# Designing a minibinder for a DUF1579 protein

A protein surface that mixes aromatic rings with charges of both signs poses a double problem. A binder must cover the greasy patches while compensating every polar group it takes away from water. This site, formed by strands and loops of a DUF1579 domain-containing protein from Sphaerotilaceae, posed that problem to a 72-residue minibinder.

Target: MQRRTALTTALGATLTATLPGVARALYDPRPHPWLAAAVGAWAGTLTYLDWSRPDTRVTLPCQLSVSLAAPQELALFFEFDDGPGKRVYSYERMAFDFAAQALVWSTGIAKPGTSQHRITRAEAGGEGSQIAFERAVDDRIDRHVLAVGPKTLAWSKTEHAASGTATLRNAYALQRVGS

Starting binder: MSEKEYKSIQVTFKDKNGESLNVYIFYTDENNPDRDEIKQFVADIDSKKSAEELIEYLKKLREEKGLDFRIR

All structures here were predicted, and every verdict on binding was computed from them, not measured.

The binder had three strands and two helices. A script chose its mutations, and each trial was compared with the best design so far, called the working design.

## Trial 1: S20V/L21F

As for S20V/L21F, the binder ended up binding far worse in the prediction. In its second strand, S20 had grazed target G113 and L21 had rested against target W51. A larger ring may have crowded the tryptophan, but the variant had no reliable pose in which to check.

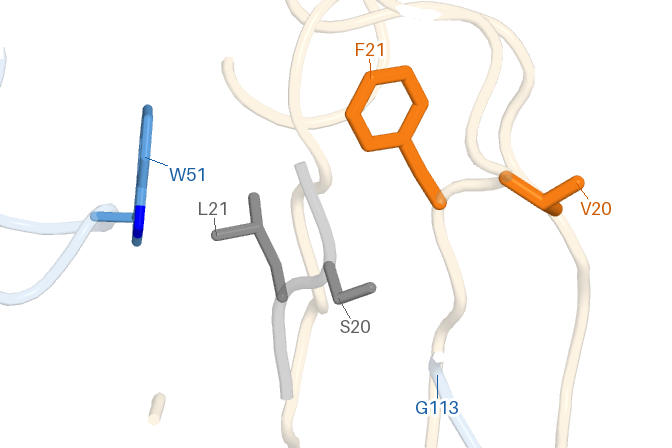
S20V/L21F overlaid on the earlier pose near W51 and G113, with old side chains gray, new ones orange and target residues blue. Only one of the repeated predictions is pictured each time, with dashes for its possible hydrogen bonds; the discussion ignores those that don't recur across predictions.

## Trial 2: F26Y/R70A

Introducing F26Y/R70A sharply decreased predicted affinity. Binder F26, in strand two, had lain against target D82, K86 and V88, while R70, in strand three, had formed a salt bridge with D82 and a hydrogen bond to its backbone. An alanine side chain can do neither, which may explain why no convincing complex emerged.

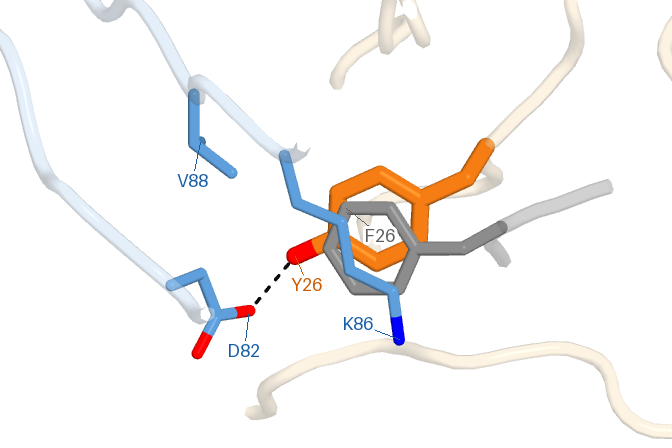
F26Y beside target D82, K86 and V88.

## Trial 3: E19D/R72Y

Following E19D/R72Y, the modelled complex was far less stable, its geometry uncertain. Binder E19, in strand two, had paired with target R140 and K157; aspartate keeps the charge but shortens the reach. The terminal R72 had packed against target Y48 and F80 while pairing with D82, and tyrosine lacks the charge for that second job.

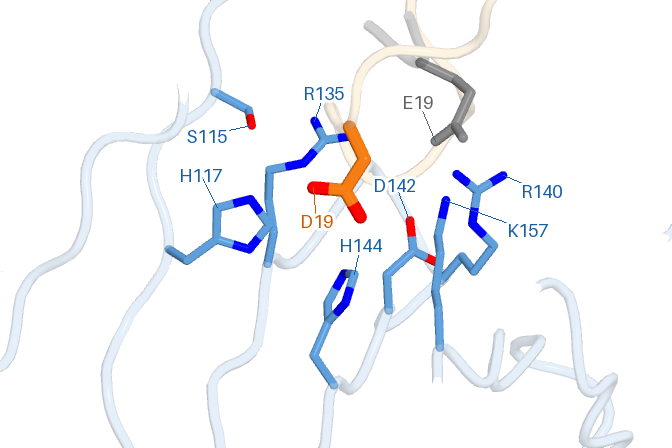
E19D overlaid on the earlier pose near target R140, D142 and K157.

## Trial 4: F69M/R70Y/R72K

Following F69M/R70Y/R72K, the target was expected to be bound far worse than by the working design. All three lay in the binder's third strand, where F69 had touched target S52. Lysine preserved the charge at 72, but without arginine's flat guanidinium group. No dependable pose showed which change mattered.

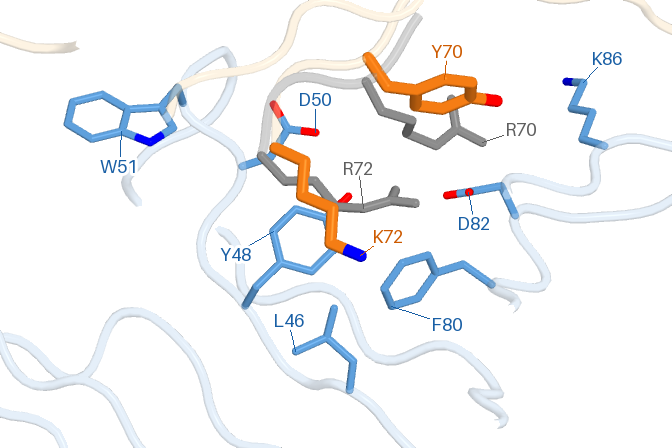
R70Y and R72K overlaid on the earlier pose near target Y48, F80 and D82.

## Trial 5: L21M/F26Y/I55V

The thing to know about L21M/F26Y/I55V is that it greatly weakened the predicted interaction. Binder L21 and I55, the latter in helix two, had both packed against target W51. The replacements stayed hydrophobic, yet the binder could not be placed reliably, suggesting that shape mattered there or that the hydroxyl at 26 was unwelcome.

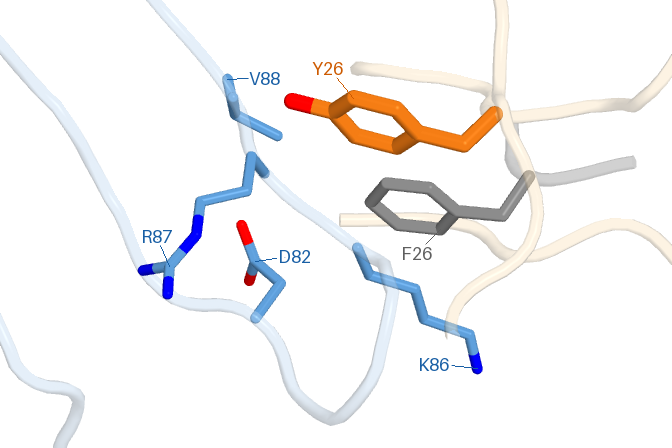
F26Y overlaid on the earlier pose near target D82, K86 and V88.

## Trial 6: I71F/R72S

With I71F/R72S, predicted binding ended up much worse, with no settled pose. Binder I71 had packed against target W51 and made backbone hydrogen bonds with D50 and W51. Phenylalanine added bulk there, while serine gave up R72's length and charge.

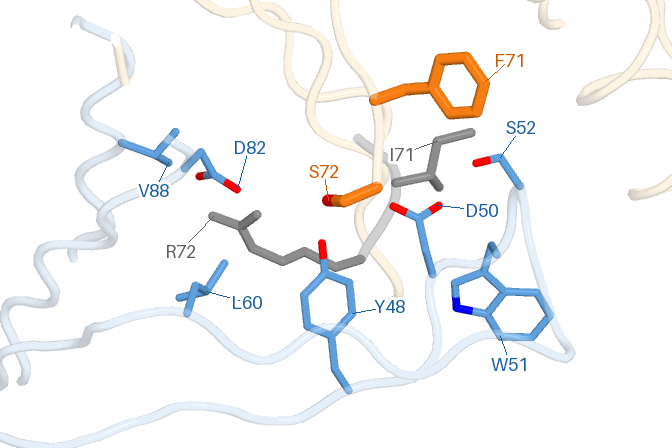
I71F/R72S overlaid on the earlier pose near target Y48, W51 and D82.

## Trial 7: S20H/R70H

Introducing S20H/R70H greatly lowered computed affinity and left the binder's placement unresolved. Position 20 had made little contact. Histidine at 70, shorter than arginine and mostly neutral, was probably a poor partner for target D82.

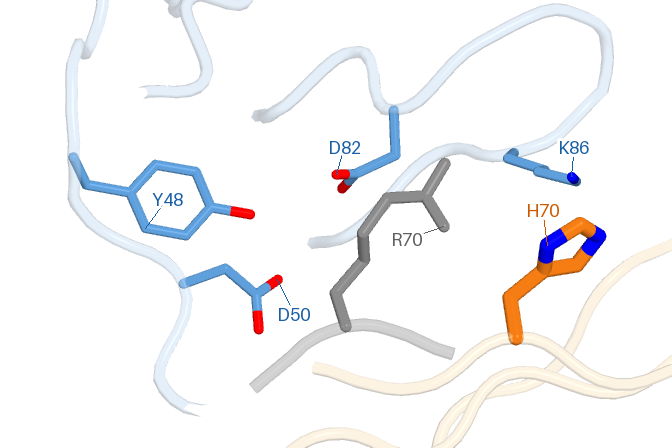
R70H overlaid on the earlier pose near target D82 and K86.

## Trial 8: I55L/R72Y

After I55L/R72Y, the predicted complex was much less stable and poorly defined. Leucine only moved a branch in the side chain facing target W51 and S52. Tyrosine at 72 again removed a salt bridge to target D82, the likelier culprit, though it was never tested alone.

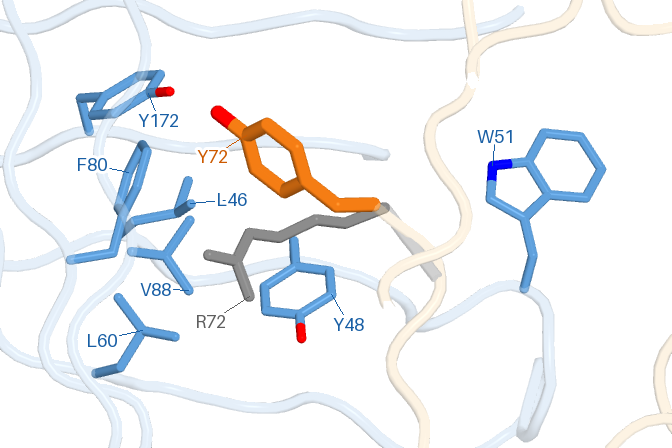
R72Y overlaid on the earlier pose near target Y48, W51 and F80.

## Trial 9: L21I/I55E/R62L

Following L21I/I55E/R62L, the target was predicted to be bound worse than by the working design. The binder took a different pose: I21 merely brushed target I109, and E55 and L62 made no lasting contact. Removing R62, a helix-two charge near target R53, might have eased repulsion, but putting glutamate at a position that covered W51 plausibly cost more.

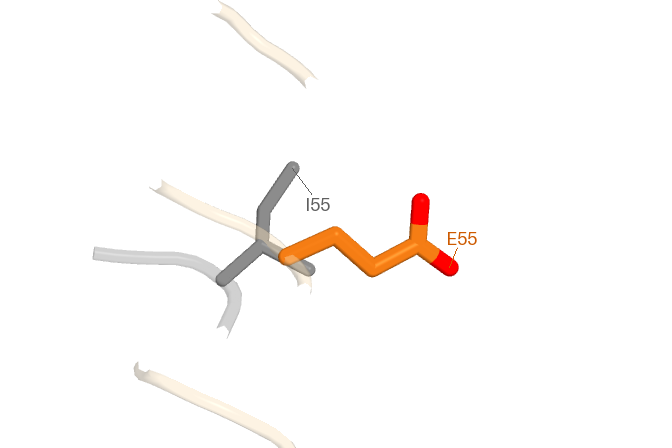
I55E, with the old binder laid onto the new pose and no target residue close enough to draw.

## Trial 10: E19T/Y24E

The main point about E19T/Y24E is that it severely weakened the modelled interaction. Threonine could not keep E19's salt bridges, and glutamate replaced a strand-two ring that had rested on hydrophobic target V88. Either could account for the lack of a credible pose.

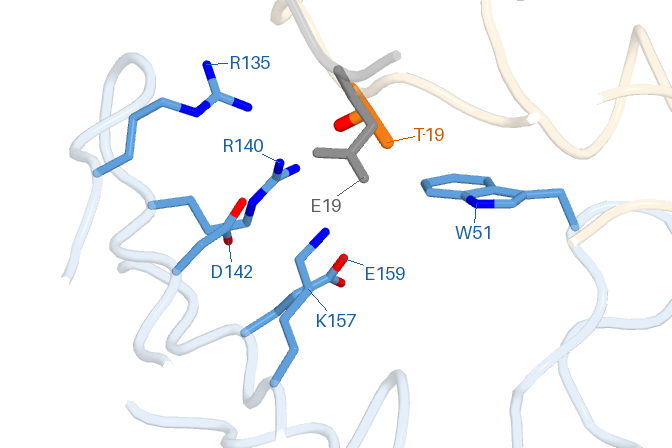
E19T overlaid on the earlier pose near target R140 and K157.

## Trial 11: E19I/F69L/R72I

As for E19I/F69L/R72I, computed binding ended up far worse, without a trustworthy pose. The binder lost its ring beside target S52 and charges at two separate patches. Added hydrophobicity apparently could not replace those interactions.

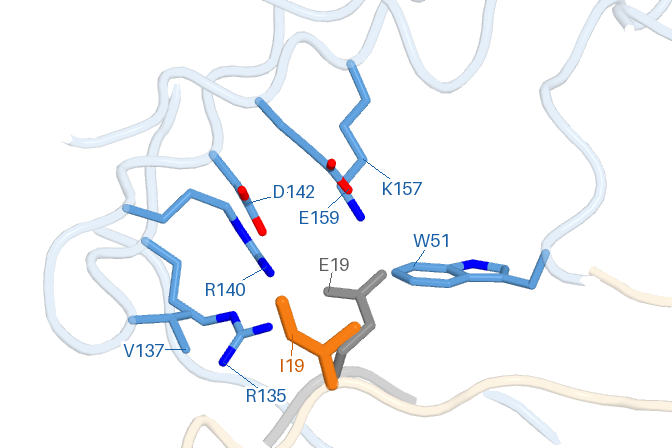
E19I overlaid on the earlier pose near target V137, R140 and K157.

## Trial 12: I55W/R62Q

Introducing I55W/R62Q cut predicted affinity steeply. Glutamine removed the like charge near target R53, but tryptophan may have been too large for I55's place against target W51 and S52. The pose was too uncertain to confirm this.

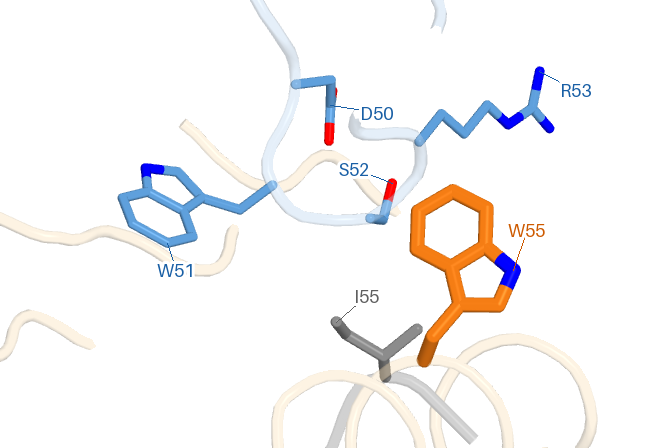
I55W overlaid on the earlier pose near target W51, S52 and R53.

## Trial 13: Q10E/Y24R

Following Q10E/Y24R, the computed complex was far less stable, with no clear binding mode. Binder Q10, in strand one, had only skimmed target V88 and Y89. Position 24 had now been given each sign of charge, and neither seemed suited to covering V88.

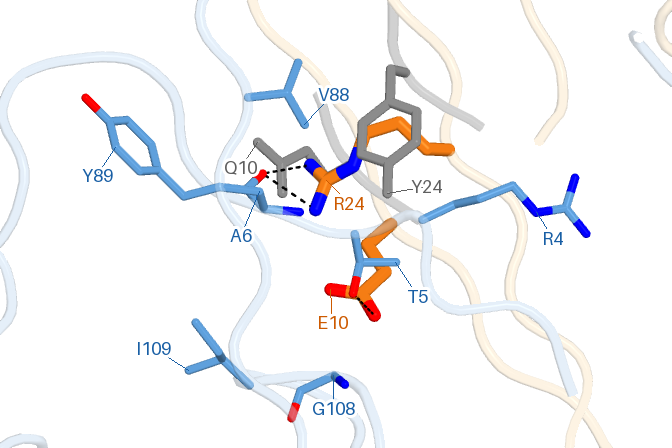
Q10E/Y24R with target residues including V88, Y89 and I109.

## Trial 14: V11I/D29E

Following V11I/D29E, the target was predicted to be bound better, and this variant became the working design. Neither original residue had made steady contact. Binder I11, in strand one, now brushed target K111, while E29, in a loop, still had no steady partner. Binder T12 gained a hydrogen bond to target T107, so the benefit may have been indirect.

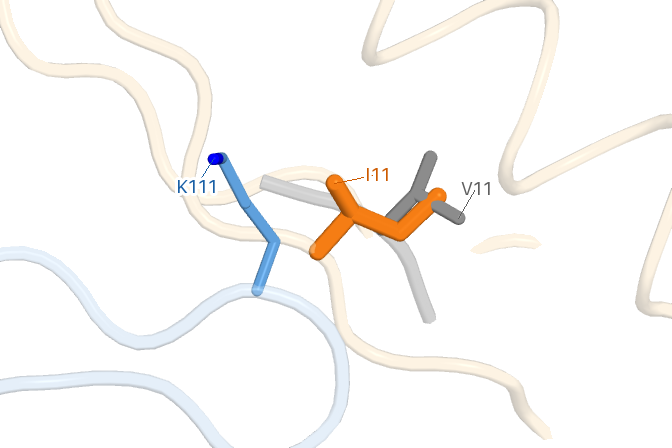
V11I beside target K111.

## Trial 15: E5A/Y24F

The thing to note about E5A/Y24F is that it markedly weakened the predicted interaction, leaving no reliable pose. Binder E5, in a loop, had scarcely touched target G85, and phenylalanine kept the ring that had covered target V88. The lost hydroxyl may have mattered, but the known contacts did not explain so large a drop.

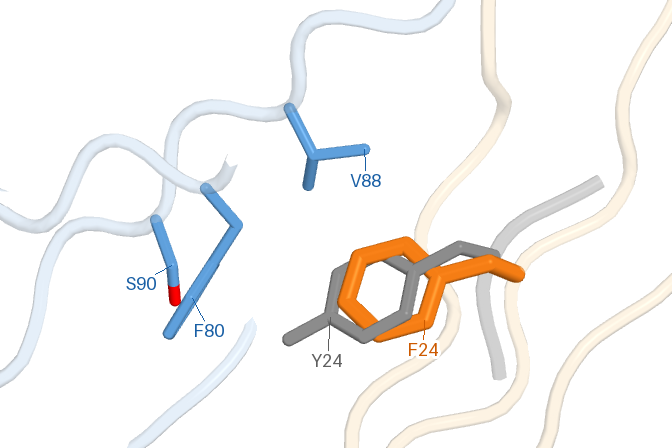
Y24F overlaid on the earlier pose near target F80, V88 and S90.

## Trial 16: Q10D/S20Q

With Q10D/S20Q, the binder ended up with better predicted binding, and both mutations were kept. In the working design, Q10 had hydrogen-bonded to target S90. D10 instead packed against target G108 and I109 and made backbone hydrogen bonds with I109, A110 and K111. Binder Q20 lightly touched target T107, T114, S115 and R135, where serine had held no steady contact. The shorter residue at 10 may have let strand one settle against the target's loop.

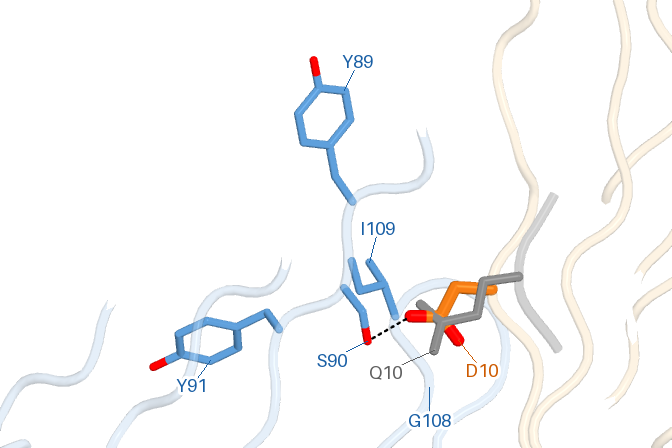
Q10D near target S90, G108 and I109.

## Trial 17: F26L/V42I/F69Y

Introducing F26L/V42I/F69Y increased predicted affinity, and all three were carried forward. Binder L26 kept contact with target K86 and V88 but left D82. In helix one, I42 reached target A110 as well as K111, which valine had already touched. Y69 added a hydrogen bond to its packing against target S52.

Elsewhere, binder N22 gained packing against target T107, and Y24 packed against and hydrogen-bonded to target S90. Binder I71 lost its backbone bonds to target D50 and W51, and binder D46 its packing on K111. The gains apparently outweighed the losses, though no single mutation could be credited.

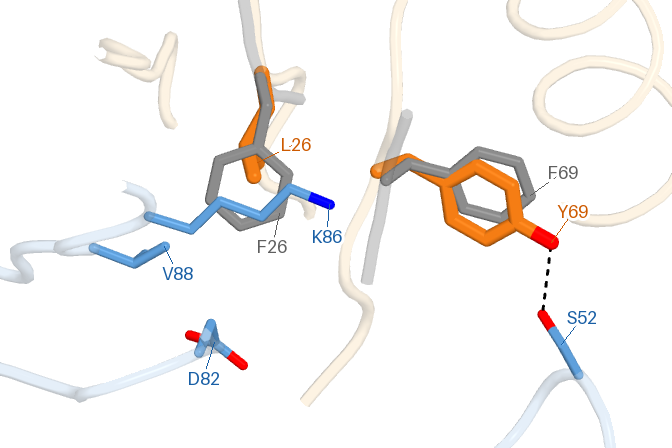
F26L and F69Y near target S52, D82, K86 and V88.

## The overall best design

The best design carried Q10D/V11I/S20Q/F26L/D29E/V42I/F69Y. It was predicted to bind far better than the start, with a confidently modelled interface.

Final binder: MSEKEYKSIDITFKDKNGEQLNVYILYTEENNPDRDEIKQFIADIDSKKSAEELIEYLKKLREEKGLDYRIR

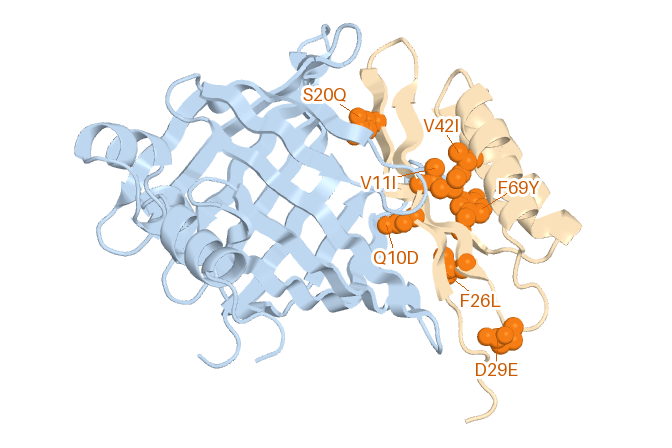
The final complex, with the target pale blue, the binder pale orange and side chains differing from the start as orange spheres.

## What this target wants from a binder

Because mutations always came in groups, preferences at single positions remain inferences.

The predictions favored a first strand hydrogen-bonded along the target's T107 to K111 stretch. Binder D10 bonded to the backbone of I109 and A110, a natural role for a short carboxylate, and T12 bonded to T107 and K111. Binder I11 and I42 packed against K111, which also paired with binder D46.

They favored aliphatic cover for target W51 from binder L21, I55 and I71, and leucine at 26 against target K86 and V88. Tyrosines suited positions 24 and 69, both packing against and hydrogen-bonding to target S90 and S52, respectively.

They also favored keeping complementary charges: binder R70 and R72 at target D82, with R72 lying against Y48 and F80, along with binder E19 at target R140 and D68 at target K86.

Every variant that replaced binder E19, Y24, R70 or R72, or altered the side chains covering target W51, was predicted to bind worse, even with conservative substitutions. The predictions favored leaving those intact and refining the contacts around them.